Biochemist: The target is a lipocalin-like protein from Hymenobacter, possibly just one domain of it, and the binder is a nanobody.

Target sequence: MKRTSLLPVLLGLAAGLSSCEKNEELPENIQWLTAKNWRMSANVTTFVYATGNARRDVDNYSVSPACDLDDFWQFAPDHALRIDEGASKCEAAAPQVNLAQWQLDAANHTLSVIGSSVRTYELLELTASTLKFKQDNGLSPLDGAPYYTTYTFTSF

Starting nanobody: DVQLVESGGGLVQPGGSLRLSCAYSGSISSIRYMDWYRQAPGKERELVAGINRNIDTYADSTNYADSVKGRFTISRDSAKNTVYLQMNSLKPEDTAVYYCNAIAYKNRELYFYWGQGTQVTVSS

The predicted pose of the binder on its target:
Amino acid sequence: MKRTSLLPVLLGLAAGLSSCEKNEELPENIQWLTAKNWRMSANVTTFVYATGNARRDVDNYSVSPACDLDDFWQFAPDHALRIDEGASKCEAAAPQVNLAQWQLDAANHTLSVIGSSVRTYELLELTASTLKFKQDNGLSPLDGAPYYTTYTFTSF
Amino acid sequence: DVQLVESGGGLVQPGGSLRLSCAYSGSISSIRYMDWYRQAPGKERELVAGINRNIDTYADSTNYADSVKGRFTISRDSAKNTVYLQMNSLKPEDTAVYYCNAIAYKNRELYFYWGQGTQVTVSS
């Protein structure tokens, strides 16, 4: 049995110090990313079957419990990432906030989330209202063909 | 964990029919999707048919490999925790080991489960 993680489980790492940034104009995409909260609004795994040009999109969002769907992310300009459990927690003992870090590469092709492990995603879309990124899951244990998961977050 | 047990395979003449069954048990509330795969000697494992519940319509959604479309039908009996593959108009090229597979989603992760397989042989 092969386990595939769709989102990282993060242990909190204390963000140390905040510092004032000097007179730098933030790129517009960074302004959008850091201005608002973000909540997942879609989670789709795509299987690209090895034969027949068949494709199946599997909707993970509609089967997720409400306590996962009220989570939200906050990206800070200093690259801190807060992953907040929202109004309800699936596990009462879990921390309300998990701390990580985020990075965009220089060409804005990848988003990395850095916690207890590093997850790197292909950035598909970033606007003031939409953040969409793709996780390459590698080769499917079903038939050895590629499969991937596309996440959509909506700002609020 | 999820356990899957296939049955119903056998030897059949071309043009004949068989019905495969896959009984599923264990942590079944986590099962989201169930498929039939097959593997002929010397070939890669391939999808034959799949079934999942369309959340918007509450009806099961099915898909088929081109090579079996119109001849094979996948169905589910939730009261019996069983998925079926009705195979009609069988051809020698349908000869393979047929595997039931389940895709489960829990704790934000996908899990994949396989049965042991059941042999289907189409020969005169």

Where is the site?

Structural biologist: It spans target strand residues, including T45, F47, Y49, R56, V58 and Y147, helical residues such as N60, V63 and D68, and loop residues such as D71, P141 and L142. Numbering runs sequentially along each chain, with no antibody scheme. All structures and effects on binding here are computed, not measured.

Biochemist: What does D35E do in the binder's CDR1?

Structural biologist: Predicted affinity falls, so D35 stays. Both acids form a salt bridge with target R56. Glutamate's extra length may fit less comfortably, but the contacts don't explain the loss.

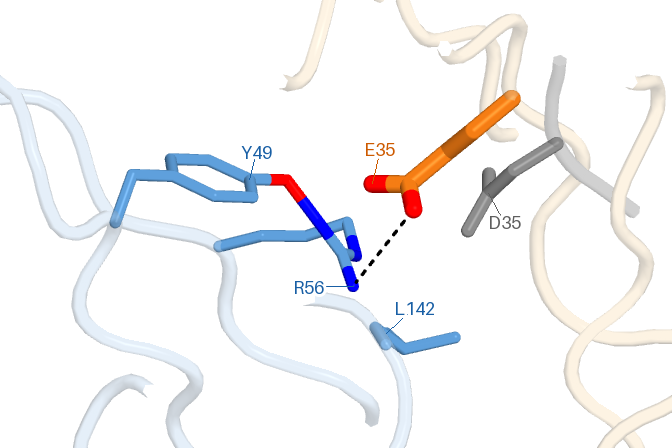
D35E near target Y49, R56 and L142, with the old side chain gray, the new one orange and target residues blue. The close-ups each come from a single predicted structure, whose polar contacts are dashed; the text follows the consensus of the predictions, so the two can differ.

Biochemist: And S30G, also in CDR1?

Structural biologist: It is predicted to be beneficial and is kept. Neither residue touches the target steadily. Elsewhere, binder N52 gains a hydrogen bond to target R56, while binder I103 loses target L142 and binder F112 loses target Y147. Glycine's flexibility may let the loop settle differently.

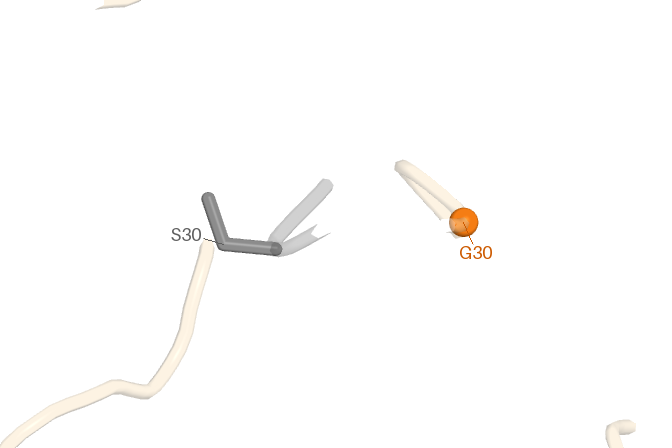
S30G, with the old binder laid onto the new pose and no target residue close enough to draw.

Biochemist: What about R32L+Y105W, in CDR1 and CDR3?

Structural biologist: Predicted affinity rises, making this the best design so far. Leucine gives up arginine's hydrogen bonds to target S62 and the D59 backbone, but lies against V58 and N60 as well as V63. Tryptophan keeps tyrosine's contact with target N60 and V63, rests on N43, and hydrogen-bonds to S64 instead of N43. Binder I103 and F112 regain their lost contacts, though binder Y33 and N52 lose hydrogen bonds. Better coverage of the target's valines may help, but neither edit is isolated.

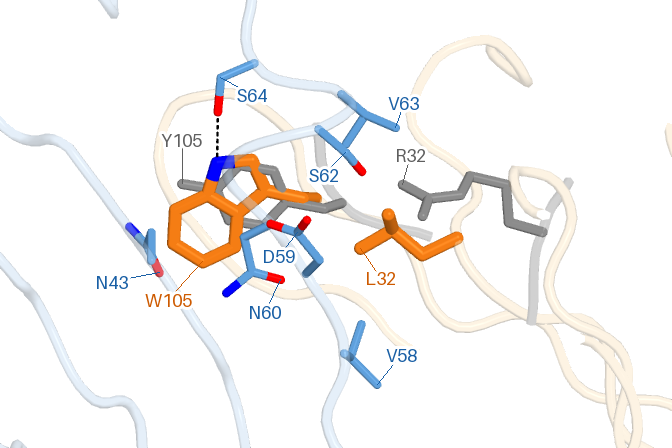
R32L+Y105W beside target N43, V58, D59, N60, S62, V63 and S64.

Biochemist: How does G30A+R108H+L110F+F112H fare, mostly in CDR3?

Structural biologist: Predicted affinity falls sharply, and no reliable binding pose emerges. Before the change, binder R108 forms salt bridges with target D68 and D71, L110 lies on target T45, F47 and Y147, and F112 nestles among target F47, P141, L142 and Y147. Histidines plausibly supply too little charge at one spot and too much polarity at the other, but the blame can't be divided.

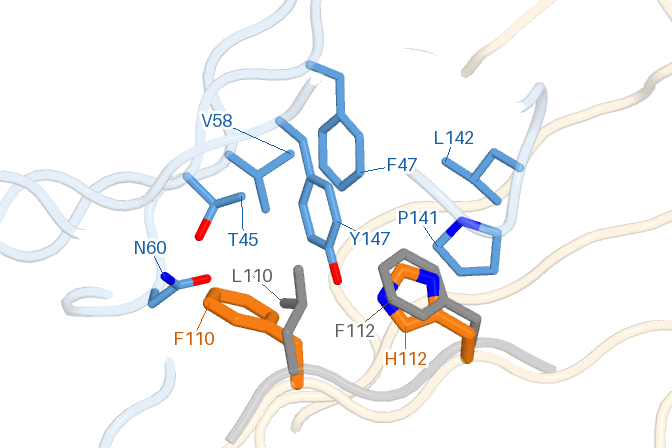
L110F and F112H laid onto the earlier design's pose, near target F47, P141, L142 and Y147.

Biochemist: And N101R+W105L, both in CDR3?

Structural biologist: The pair is predicted to be strongly deleterious, with the binder's placement uncertain. Binder N101 only grazes target L142, an unpromising neighbor for a long charged side chain. Leucine lacks W105's broad ring and its hydrogen-bond donor for target S64. Either could matter.

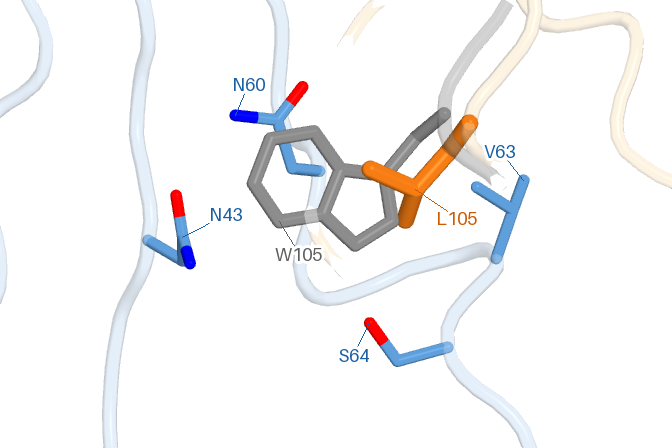
W105L laid onto the earlier design's pose, near target N43, N60, V63 and S64.

Biochemist: What does R108Y do alone in CDR3?

Structural biologist: Predicted affinity falls steeply. Tyrosine touches target M40 and D68 and hydrogen-bonds to D71 and the D68 backbone, but the salt bridges vanish, and binder L110 leaves target F47. I infer that neutral hydrogen bonds are a poor substitute for a positive charge beside these acids.

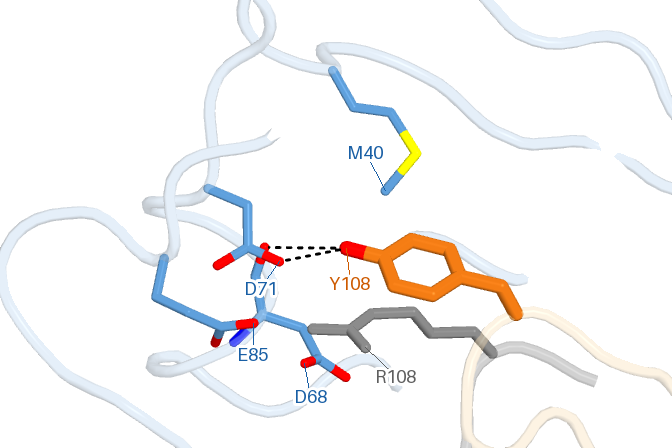
R108Y among target M40, D68, D71 and E85.

Biochemist: And F112M, further along that loop?

Structural biologist: It is predicted to be highly deleterious, leaving no dependable pose. Methionine is also hydrophobic, so the patch around target F47, P141, L142 and Y147 probably needs phenylalanine's particular flat shape.

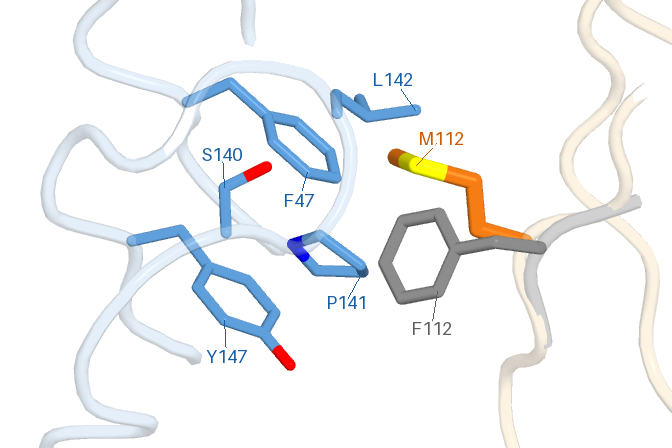
F112M laid onto the earlier design's pose, near target F47, P141, L142 and Y147.

Biochemist: How about Y33F+R108I, in CDR1 and CDR3?

Structural biologist: Predicted affinity falls a long way, and the binding geometry is unresolved. Binder Y33 rests against target R56 and V58, and phenylalanine removes only its hydroxyl. Isoleucine removes the charge facing target D68 and D71. Given R108Y, that is the likelier cause, though Y33F isn't cleared.

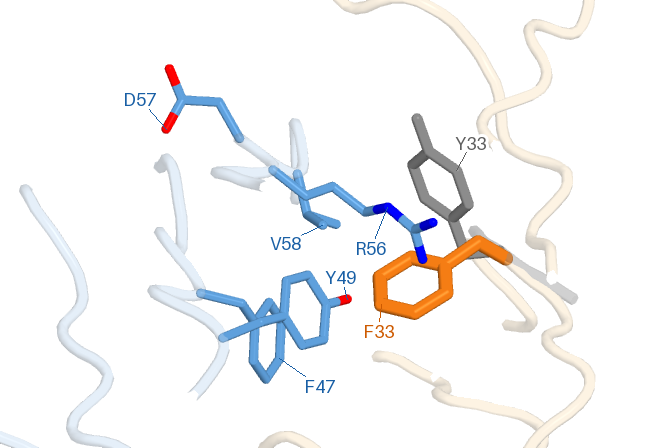
Y33F near target F47, Y49, R56, D57 and V58.

Biochemist: What happens with L32A+R108Y+L110Y+F112I, across the same loops?

Structural biologist: The set is predicted to be severely deleterious, with no trustworthy pose. It repeats R108Y, shrinks the side chain covering target V58 and V63, and replaces both CDR3 residues flanking target F47. Their shares can't be separated.

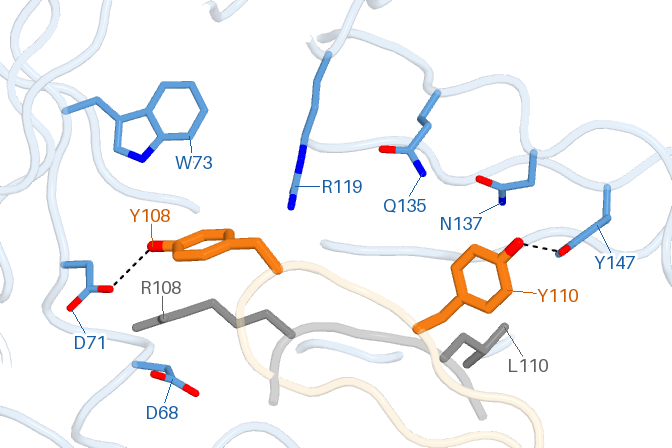
R108Y and L110Y, with target residues including D68, D71, W73 and Y147.

Biochemist: And G30E+L32Y+Y33R+N101I, mainly in CDR1?

Structural biologist: There is a large fall in predicted affinity, and the binder can't be placed reliably. Binder G30 and N101 only brush the target, whereas L32 and Y33 both lie against target V58. Arginine at 33 might repel target R56, and tyrosine at 32 might crowd the surface.

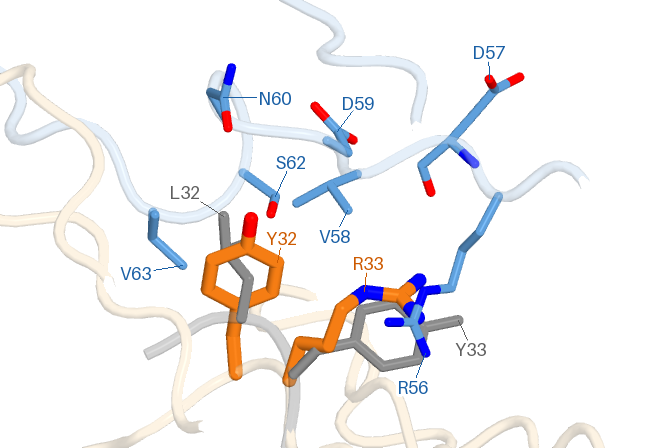
L32Y and Y33R laid onto the earlier design's pose, near target R56, V58, N60 and V63.

Biochemist: What about M34I+T57D+Y58D+R108K, touching all three CDRs?

Structural biologist: Predicted affinity rises, and all four carry forward into the best design so far. Binder positions 34, 57 and 58 have no steady target contact before or after. Lysine at 108 stays positive, still touching target D68 and pairing with D71, though the D68 salt bridge goes. The contacts don't account for the gain, and no single edit can claim it.

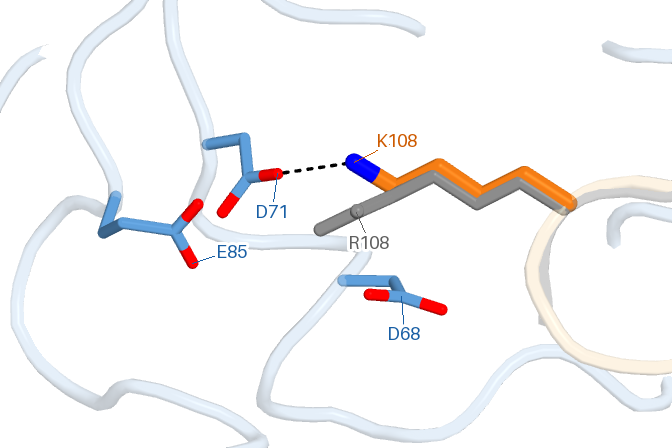
R108K beside target D68, D71 and E85.

Biochemist: How does L32Y do alone in CDR1?

Structural biologist: It is predicted to be strongly deleterious. Tyrosine still meets target V58 and V63 and hydrogen-bonds to N60. However, binder I103 loses target F47 and L142, and the binder's framework N63 loses its hydrogen bond to target R56. The larger ring may lever the binder away from those contacts.

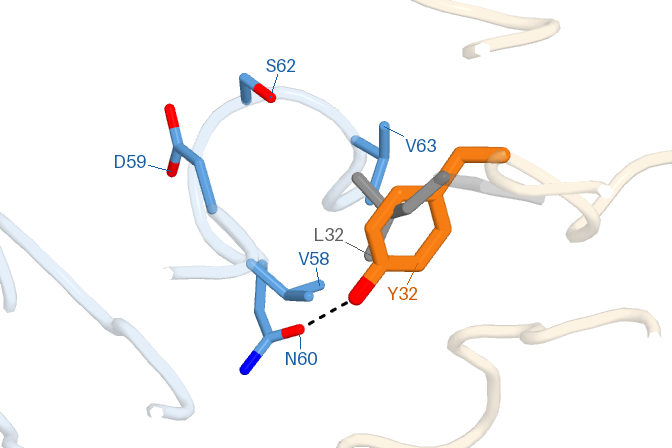
L32Y beside target V58, D59, N60, S62 and V63.

Biochemist: And D56E in the binder's CDR2?

Structural biologist: That is predicted to be neutral and isn't adopted. The charge is unchanged, and neither acid makes lasting contact with the target.

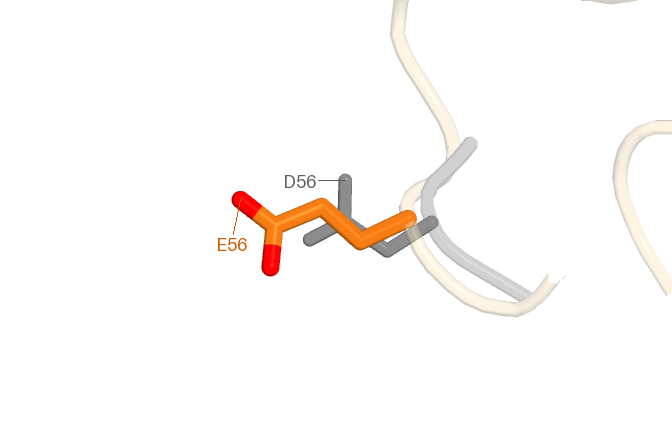
D56E, with no target residue close enough to draw.

Biochemist: What comes of G30R+D35E+N54D+W105Y, spread over the CDRs?

Structural biologist: Predicted affinity falls heavily. Arginine only skims target V63 and P65, and binder position 54 loses its faint touch on target S62 and V63. Binder E35 keeps the bridge to target R56 and adds a hydrogen bond to Y49, while binder N63 lets go of R56. Tyrosine at 105 hydrogen-bonds to target N43 rather than S64. Repeating D35E and undoing Y105W may both contribute.

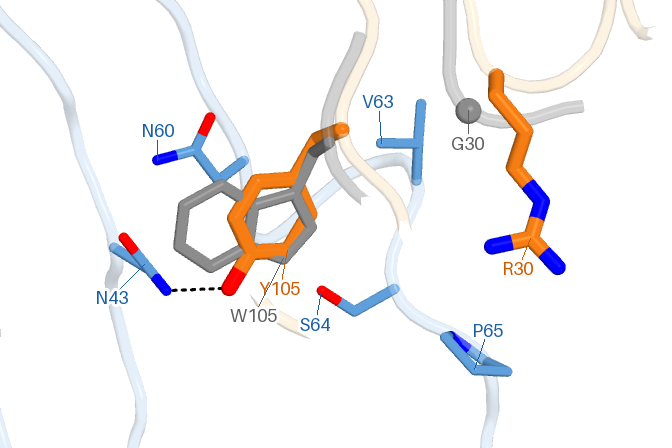
G30R and W105Y near target N43, N60, V63, S64 and P65.

Biochemist: And G30R+W105Q, in CDR1 and CDR3?

Structural biologist: This is predicted to be very deleterious. Arginine finds no steady partner. Glutamine hydrogen-bonds to target N60 and touches V63, but loses tryptophan's contacts with N43 and S64. Binder L32 also leaves target V58, and binder N63 leaves target R56. Losing the large ring is a plausible cause, though so is losing glycine.

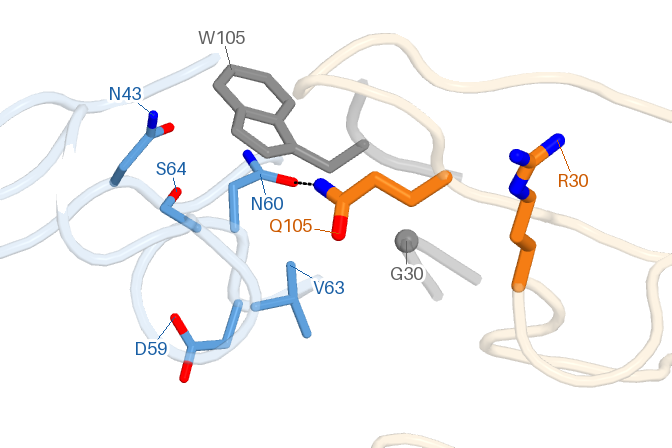
G30R and W105Q near target N43, D59, N60, V63 and S64.

Biochemist: What does K106R do in CDR3?

Structural biologist: Predicted affinity is essentially unchanged, so lysine stays. Both side chains are positive, and neither engages the target steadily.

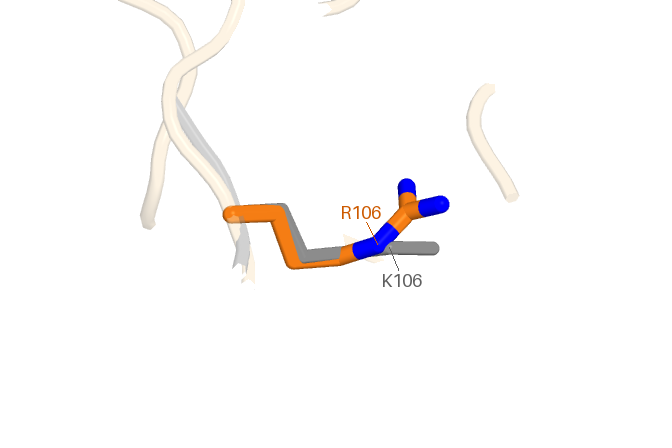
K106R, with no target residue near enough to draw.

Biochemist: How about Y33R+D35N in CDR1?

Structural biologist: Predicted affinity falls sharply, and no credible pose remains. The pair removes both the ring resting on target R56 and the acid pairing with it, and adds a positive charge nearby. That looks electrostatically unfavorable, although neither edit is tested alone.

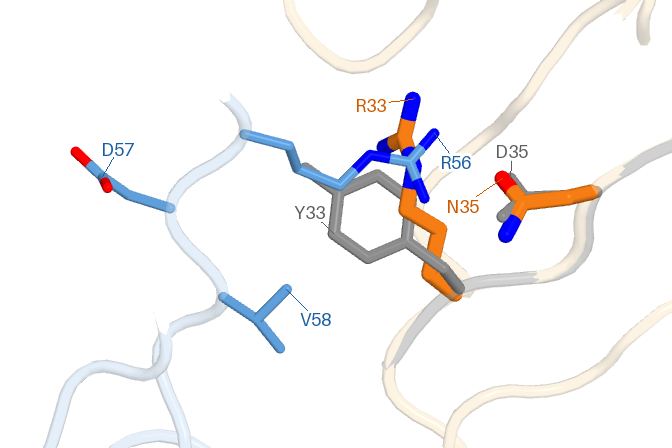
Y33R+D35N laid onto the earlier design's pose, near target R56, D57 and V58.

Biochemist: And L32S+Y33Q+L110Y+F112W, in CDR1 and CDR3?

Structural biologist: The combination is predicted to be strongly deleterious. Serine only grazes the target surface that leucine covers, and tryptophan loses target Y147. Binder R45, in the framework, loses its hydrogen bond to the target's P141 backbone. New hydrogen bonds join binder Q33 to target Y49, binder Y110 to target T45 and N60, and binder R53 to target S62, but they apparently can't offset a poorer hydrophobic fit.

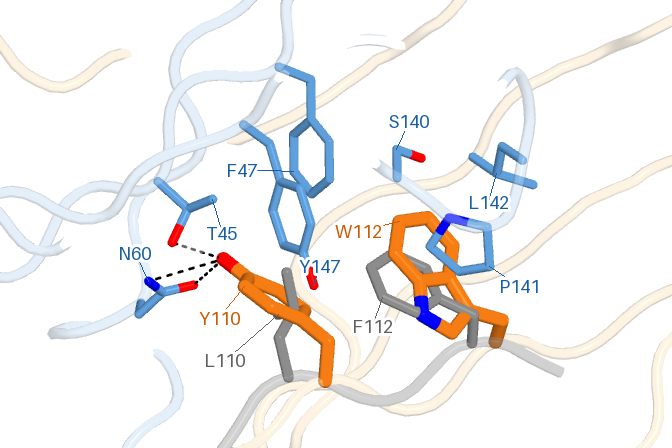
L110Y and F112W near target T45, F47, N60, P141, L142 and Y147.

Biochemist: Which design comes out best overall?

Structural biologist: The one carrying S30G+R32L+M34I+T57D+Y58D+Y105W+R108K. Its predicted affinity is far above the start's, and its interface is modelled with confidence.

Final nanobody: DVQLVESGGGLVQPGGSLRLSCAYSGSISGILYIDWYRQAPGKERELVAGINRNIDDDADSTNYADSVKGRFTISRDSAKNTVYLQMNSLKPEDTAVYYCNAIAWKNKELYFYWGQGTQVTVSS

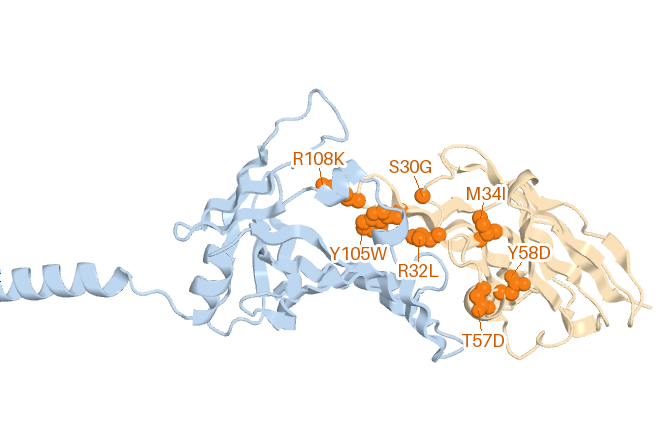
The final complex, with the target pale blue, the binder pale orange and side chains that differ from the start as orange spheres.

Biochemist: So what does this target want from a binder?

Structural biologist: The predictions favor close hydrophobic coverage with well-placed charges. Binder F112, I103 and L110 gather around target F47, while framework Y37 and W114 cover target L142 and framework L47 meets target Y49. Binder L32 and W105 cover the area around target V63, with flexible G30 nearby. Target R56 suits a short acid at binder position 35, with Y33 alongside, and target D68 and D71 suit lysine or arginine at 108.

The single edits argue against removing that positive charge, lengthening D35, putting tyrosine at 32 or trading the ring at 112 for methionine. Combined edits suggest, less firmly, avoiding arginine at 33 and smaller residues at 32 or 105. Extra hydrogen bonds don't raise predicted affinity in the steps where salt bridges or hydrophobic fit are sacrificed without replacement.